# A minibinder against a GNAT family N-acetyltransferase

A histidine next to a phenylalanine in a surface loop marks the binding site on this GNAT family N-acetyltransferase from Gammaproteobacteria. The 64-residue minibinder meets the site with a loop near its N-terminus and with its second helix. All structures here are computed, and every effect on binding is judged from those models rather than measured.

Target: MKFLTLSQAPQLMPTVAHWYFDTWGARVPGHTFDDEQQRLEVFLHDNELPMLLMAMQDDTPIAAAQLKFHERTEHPQRLHWLGGVFVTPEHRGHDLASAMIETLMQKARGYGVREVFLQTEHDDGGLYKRLGWEPLERQTHRTGVPVRIMRRVLPLAG

Starting binder: MLKIYGFGGDGSDIYYISLDDLIELARLARRDVRNAESGWDRRARLSYLRFVLRYVRRARERQR

Computed backbone of the complex, before any changes:
Amino acid sequence: MKFLTLSQAPQLMPTVAHWYFDTWGARVPGHTFDDEQQRLEVFLHDNELPMLLMAMQDDTPIAAAQLKFHERTEHPQRLHWLGGVFVTPEHRGHDLASAMIETLMQKARGYGVREVFLQTEHDDGGLYKRLGWEPLERQTHRTGVPVRIMRRVLPLAG
Amino acid sequence: MLKIYGFGGDGSDIYYISLDDLIELARLARRDVRNAESGWDRRARLSYLRFVLRYVRRARERQR
């Protein structure tokens, strides 16, 4: 399993944008596919955050996850967030998401990130609990769906 | 109002912010860099400052 950032393979932007648009973006009023592609442009800076990591099967992307800023803003000191975790349907049910997320967390350590937050519809944390995220408060997503906020501390790089 | 990405609180990662508020975010980010207590804190806080400054630059380029 090989991992690339979107900045390392920017030609894959339309494929990744289709995933996010079909999964989430189309539900945002006024948000178009072109807007989705513009949203992903923030991930095109080499060796910078925010970062979008892709899992590759040969030359084909099959999953993605994002390390980004301010997924939520109620506590602005919660700066770094894991989001946009997507796996193509034909590759779901494997440990792919875990491997991708751990790879992304090791890259986060290299940028000096000491803690990463996320929001999930799984109140018990699901996969994220197993990966070392601990629950914080409950909140409501803008769509009205209840979510659990979670936090993972990353040890200092060596 | 400016459309920005990566500041979203709505799960879509889209946020609308005024240039004045964005400049205030940059001011706060710079203060946080000054107040970092370790090299790791400083590195992470600088990463955020650079991100915010990229948005300030984009916002100024779109005001014509």
């Amino acid at each position: 399993m090989k991992f690339l950032t979107l900045s390392q393979a920017p030609q894959l932007m339309p494929t990744v944008a289709h995933w996010y648009f079909d999964t989430w973006g189309a539900r945002v009023p006024g948000h178009t596919f072109d807007d989705e592609q513009q949203r992903l442009e923030v991930f095109l800076h080499d060796n910078e955050l925010p970062m979008l990591l892709m899992a590759m099967q040969d030359d084909t992307p099959i999953a993605a996850a994002q390390l980004k800023f301010h997924e939520r803003t109620e506590h602005p000191q919660r700066l770094h967030w894991l989001g946009g975790v997507f796996v193509t349907p034909e590759h779901r049910g494997h440990d792919l998401a875990s491997a991708m997320i751990e790879t992304l967390m090791q890259k986060a350590r290299g940028y000096g990130v000491r803690e990463v937050f996320l929001q999930t519809e799984h109140d018990d944390g699901g996969l994220y609990k197993r990966l070392g995220w601990e629950p914080l408060e409950r909140q409501t997503h803008r769509t009205g769906v209840p979510v659990r906020i979670m936090r993972r501390v990353l040890p200092l790089a060596g | 109002m400016l459309k920005i990405y990566g500041f979203g609180g709505d799960g879509s990662d889209i946020y609308y912010i005024s240039l004045d508020d964005l400049i205030e975010l940059a001011r706060l980010a710079r203060r946080d860099v000054r107040n970092a207590e370790s090299g790791w804190d400083r590195r992470a806080r600088l990463s955020y400052l650079r991100f915010v400054l990229r948005y300030v630059r984009r916002a100024r380029e779109r005001q014509r």

Each mutant is compared with the parent sequence, meaning the best design up to that point. All mutations are in the binder.

## R58A

R58A leaves predicted binding essentially unchanged. Arg58, in helix 2, has no steady contact with the target, and neither does alanine, so the long charged side chain appears dispensable. The starting design remains the parent sequence.

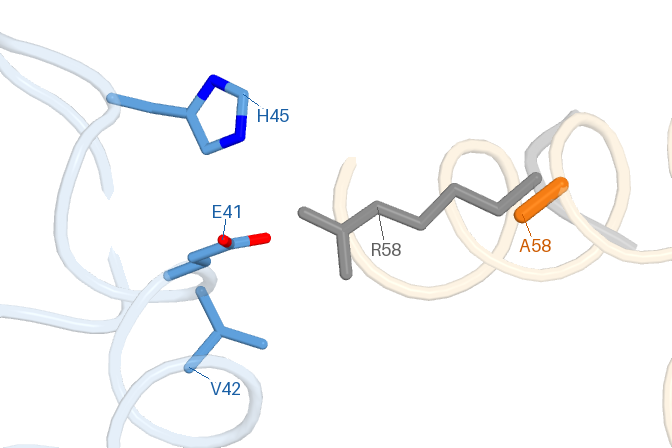
R58A near target Glu41, Val42 and His45, with the old side chain gray, the new one orange and target residues blue. Only one of the repeated predictions is pictured each time, with dashes for its possible hydrogen bonds; the text counts only contacts that most of the models share.

## A44D + F51M

With A44D + F51M, predicted binding is much weaker. In helix 2 of the parent sequence, Ala44 grazes the target's His80 and Tyr111 to Val113, while Phe51 rests against its Pro50 and Phe69. The mutant cannot be placed reliably. A carboxylate in close quarters and the loss of a flat ring are both plausible costs. Neither mutation is kept.

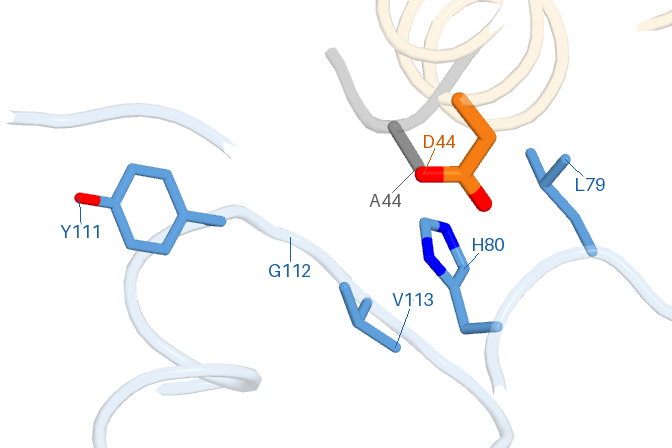
A44D with target Leu79, His80, Tyr111, Gly112 and Val113.

## R54M

Predicted binding stays about level with R54M. Arg54 in helix 2 lies against target His45, forms a salt bridge with Glu48 and hydrogen-bonds to the Leu49 backbone. Methionine gives up the polar bonds but touches both His45 and Val42, which may compensate. Arg54 stays.

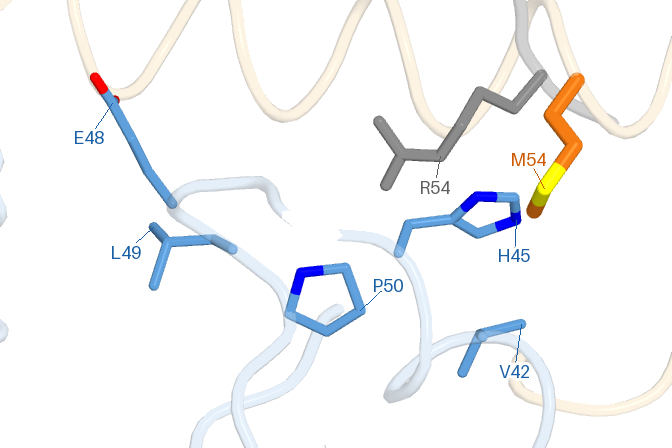
R54M with target Val42, His45, Glu48, Leu49 and Pro50.

## D13N + F51K

D13N + F51K reduces predicted binding and is dropped. Asp13, in the binder's loop, sits against target Arg39 and pairs with Lys68, a salt bridge that neutral asparagine cannot make. Lys51 would bring a charge to the nonpolar patch of target Pro50 and Phe69. Either could be responsible, and the model settles on no dependable pose.

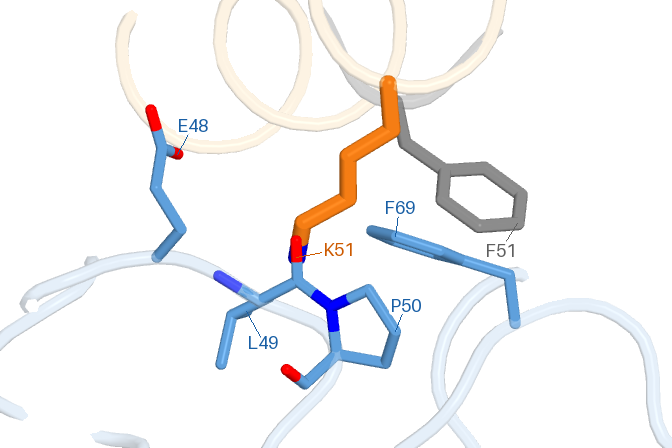
F51K, laid onto the earlier design's pose, with target Glu48, Leu49, Pro50 and Phe69.

## A44I + F51M

Predicted binding is weaker for A44I + F51M, which is also discarded. The binding mode is uncertain, but branched isoleucine may crowd the space around target Tyr111, and methionine again replaces the ring at binder position 51. The drop is smaller than with A44D + F51M, suggesting that aspartate suits position 44 less than isoleucine does.

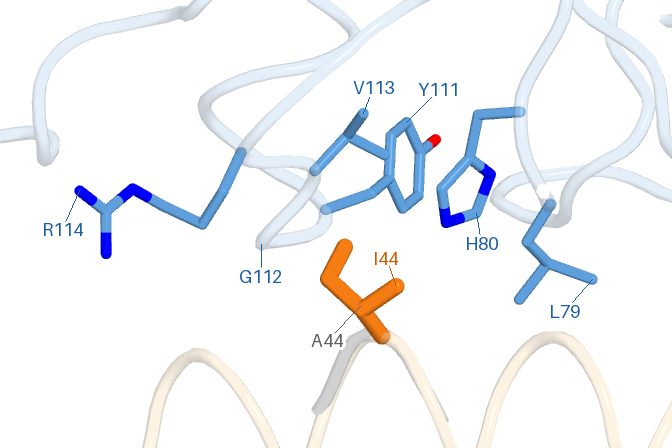
A44I, laid onto the earlier design's pose, with target Leu79, His80 and Tyr111 to Arg114.

## R50K

R50K makes no real difference to predicted binding. Arg50 in helix 2 forms a salt bridge with target Glu48, and lysine preserves it while lying against the same residue. Either positive side chain seems to serve, and the parent sequence keeps arginine.

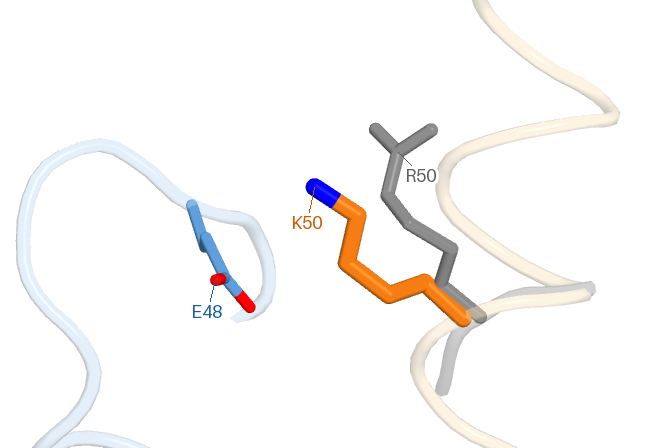
R50K with target Glu48.

## R43L + F51V

Under R43L + F51V, predicted binding is reduced. Arg43 in helix 2 leans on target Tyr111 and donates a hydrogen bond to the Gly110 backbone, which leucine cannot do. Valine at binder position 51 may be too short to cover target Pro50 and Phe69. With no trustworthy pose, these remain inferences, and the pair is set aside.

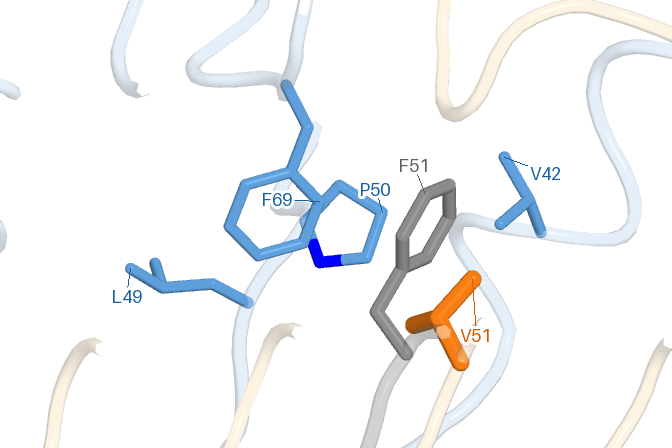
F51V with target Val42, Leu49, Pro50 and Phe69.

## G8P + F51Y

G8P + F51Y gives about the same predicted binding. Gly8 in the binder's loop makes a backbone hydrogen bond with target His70. Proline, which has no amide hydrogen, loses that bond and touches Glu71 instead. Tyr51 retains the contacts with target Pro50 and Phe69, consistent with a ring suiting that patch. The parent sequence stands.

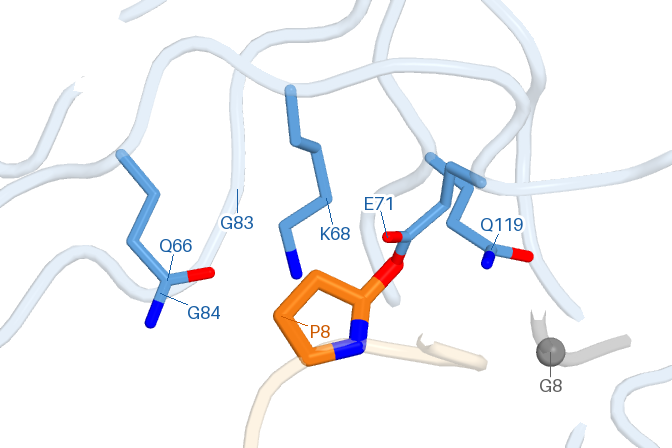
G8P, with the old binder laid onto the new pose, among target Gln66, Lys68, Glu71, Gly83, Gly84 and Gln119.

## Y48L + R54Q

Predicted binding is weaker with Y48L + R54Q. Tyr48 in helix 2 nestles against target Phe69, His70 and Leu79 and hydrogen-bonds to His70. Leucine has neither ring nor hydroxyl, while Gln54 cannot form a salt bridge with target Glu48. The complex is poorly defined, though the tolerance of R54M makes position 48 the likelier cause. Both mutations are dropped.

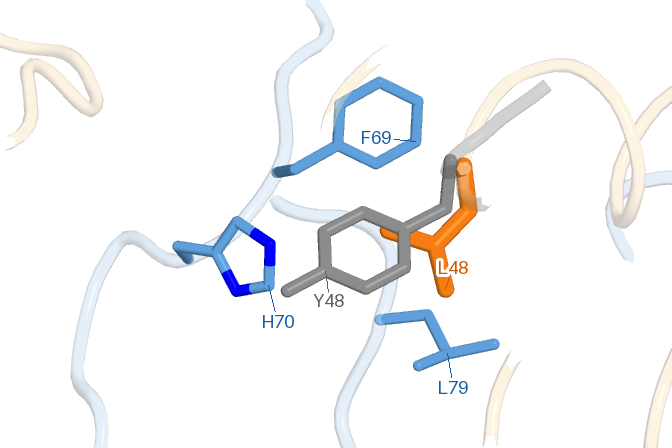
Y48L with target Phe69, His70 and Leu79.

## D13T + Y48Q

D13T + Y48Q lowers predicted binding and is not carried forward. Threonine removes the charge that pairs with target Lys68. Glutamine can hydrogen-bond, but offers little nonpolar surface to target Phe69 and Leu79. No clear pose emerges, and the two effects cannot be separated.

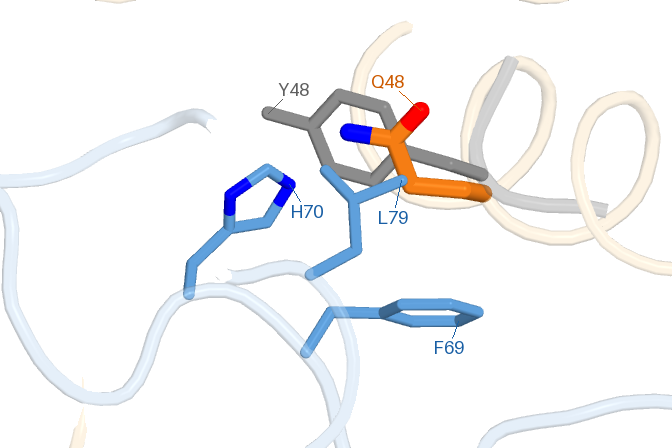
Y48Q with target Phe69, His70 and Leu79.

## F7L

Predicted binding is about unchanged by F7L. Phe7 in the binder's loop lies against target His70, whereas leucine only skims Phe69, His70 and Thr73. Close contact from this ring appears to add little. Phe7 stays.

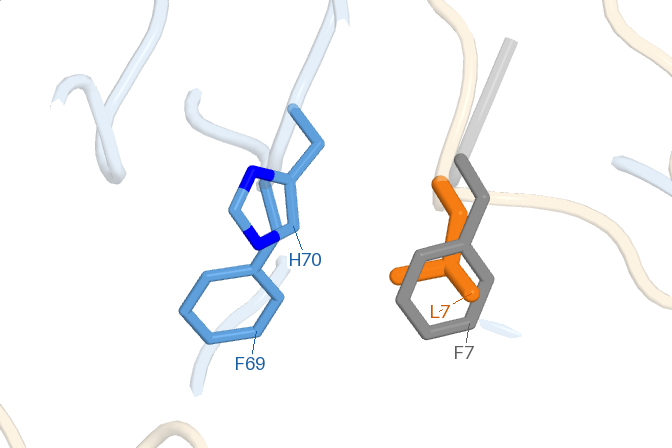
F7L with target Phe69 and His70.

## F7W + Y48L

For F7W + Y48L, predicted binding is reduced. Both positions face target His70, and the mutant has no well-supported placement. Tryptophan may be too bulky, or the loss of Tyr48 may suffice, since every pair that replaces it fares worse. The parent sequence is retained.

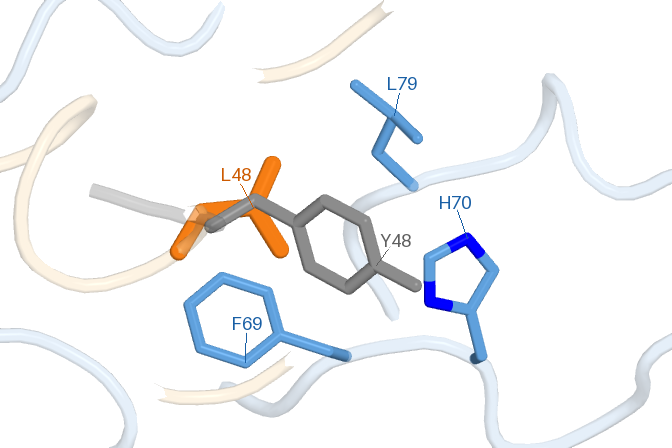
Y48L with target Phe69, His70 and Leu79.

## W40I

W40I makes predicted binding much stronger. Trp40 in helix 2 rests on target Gly112, Leu156 and Ala157, while the smaller isoleucine only brushes the stretch from Arg109 to Gly112. The pose shifts. Binder Asp41 gains a salt bridge with target Arg114, and binder Arg43 a hydrogen bond to Tyr111. In the loop, Asp10 exchanges its salt bridge with target Arg142 for a hydrogen bond to His141.

The bulky indole may have been keeping the helix from seating well, since the new bonds come from residues other than isoleucine. This mutant becomes the parent sequence.

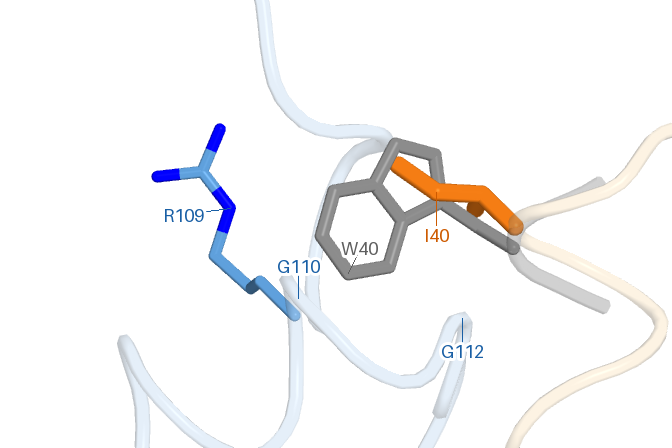
W40I, with the old binder laid onto the new pose, beside target Arg109, Gly110 and Gly112.

## R50Y

Predicted binding is weaker with R50Y. Arg50 lies along target Glu48 and forms a salt bridge with it, but tyrosine hardly reaches it. Binder Ser47 also loses its hydrogen bond to that glutamate. Given the earlier tolerance of lysine, positive charge is probably what counts here. Arg50 stays.

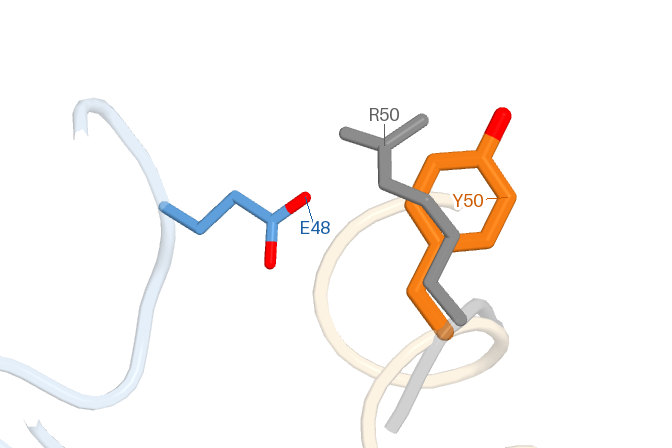
R50Y with target Glu48.

## Y5F

Y5F has little effect on predicted binding. Tyr5 in the binder's loop contacts target Arg39, and phenylalanine keeps that contact while adding His31 and Asp35. The hydroxyl seems unnecessary, but the extra contacts bring no clear gain, so Tyr5 remains.

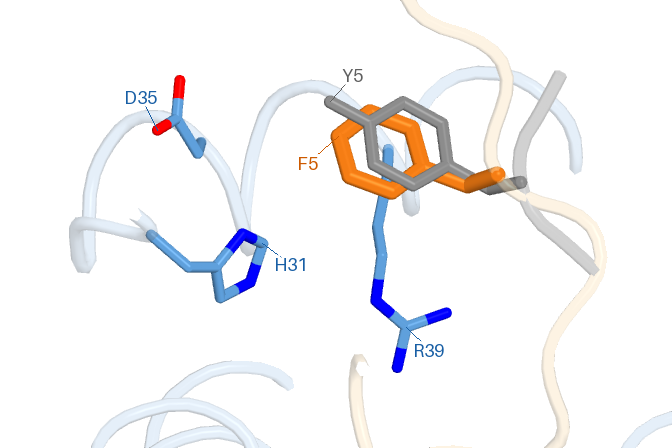
Y5F with target His31, Asp35 and Arg39.

## R43A

R43A reduces predicted binding. In the parent sequence, Arg43 lies against target Tyr111 and hydrogen-bonds to Asn47, Tyr111 and the Gly110 backbone. Alanine makes no lasting contact, and neighboring Ala44 also loses touch with Tyr111. The arginine's reach and hydrogen-bond donors appear to anchor this part of helix 2, and it is kept.

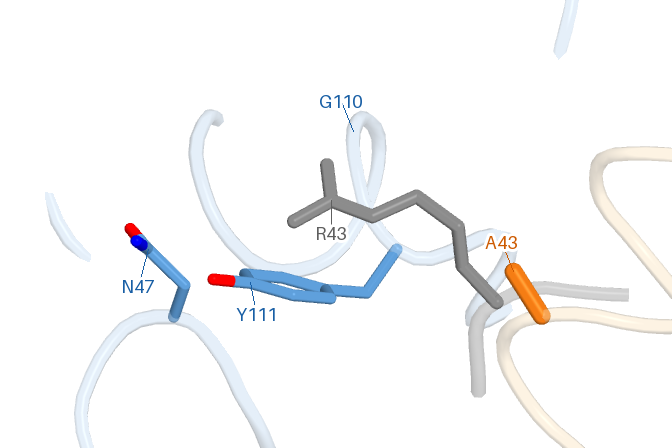
R43A with target Asn47, Gly110 and Tyr111.

## F51Y + Y55F

Predicted binding is improved by F51Y + Y55F. Tyr51 holds the contacts with target Pro50 and Phe69 and extends to Val42. One helical turn along, Phe55 settles against that valine, which Tyr55 only grazed. In the loop, binder Asp10 gains hydrogen bonds to target Arg39 and Gln119, and contacts Glu71.

Fuller nonpolar coverage of Val42 may explain the gain, though neither mutation is tested alone. Both enter the parent sequence.

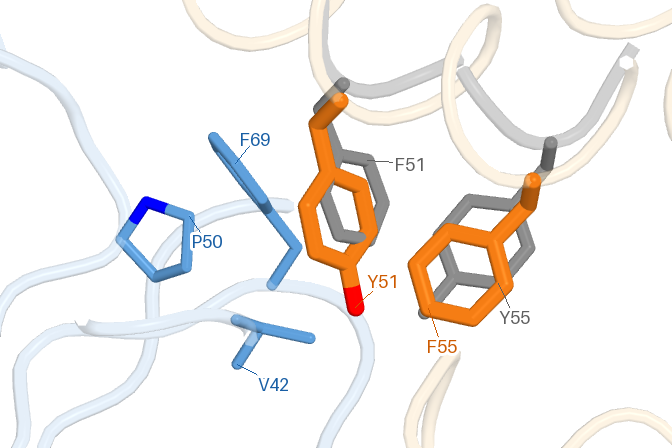
F51Y + Y55F with target Val42, Pro50 and Phe69.

## G9S + I40W

With G9S + I40W, predicted binding is much weaker. Gly9 in the binder's loop makes a backbone hydrogen bond with target His70, whereas serine only touches Arg39 and Lys68 to Glu71 lightly. Binder Asp10 loses its bonds to target Arg39 and Gln119. Ile40 by now sits against target Gly110 and Gly112, while the restored tryptophan merely grazes Tyr111 and Gly112.

The result fits the earlier benefit of removing tryptophan, but serine may also disturb the loop. Neither mutation is kept.

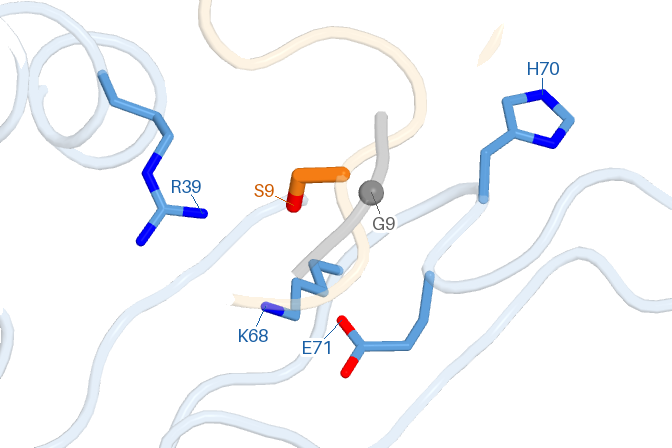
G9S with target Arg39, Lys68, His70 and Glu71.

## The resulting design

The best design carries W40I + F51Y + Y55F. Its predicted binding is much stronger than that of the starting binder, and its interface is modelled with confidence.

Final binder: MLKIYGFGGDGSDIYYISLDDLIELARLARRDVRNAESGIDRRARLSYLRYVLRFVRRARERQR

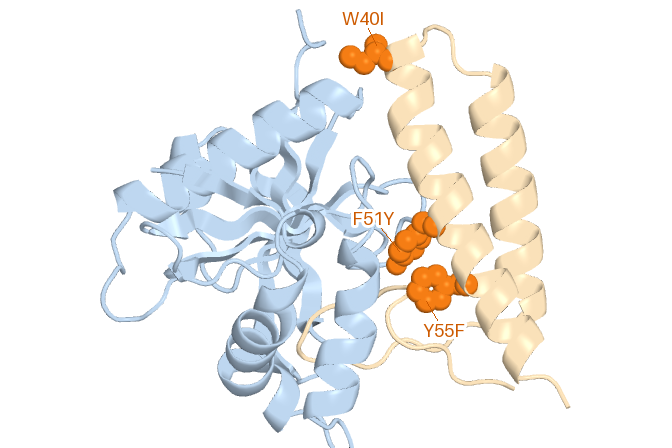
The whole final complex, with the target pale blue, the binder pale orange and side chains that differ from the start as orange spheres.

## What the predictions favor

Helix 2 carries much of the interface. The models favor aromatic residues at binder positions 48, 51 and 55: Tyr48 against target Phe69, His70 and Leu79, Tyr51 across Val42, Pro50 and Phe69, and Phe55 on Val42. Nonaromatic replacements at 48 or 51 consistently weaken predicted binding, although each comes with a second mutation.

Near target Gly110 to Gly112, the predictions prefer isoleucine to tryptophan at binder position 40, the clearest single gain. They also favor arginine at 43 for its hydrogen bonds and, less certainly, a small residue at 44. Target Glu48 calls for a positive partner at binder position 50.

The binder's loop contributes Gly9, bonded to the target's His70 backbone, and Asp10 and Asp13, which reach target Gln119, His141 and Arg142, though none of the three is tested alone. Binder positions 5, 7, 54 and 58 tolerate the single substitutions tried. On these predictions, the main things to avoid are a bulky indole at 40, truncating Arg43, losing the charge at 50 and removing the rings at 48 and 51.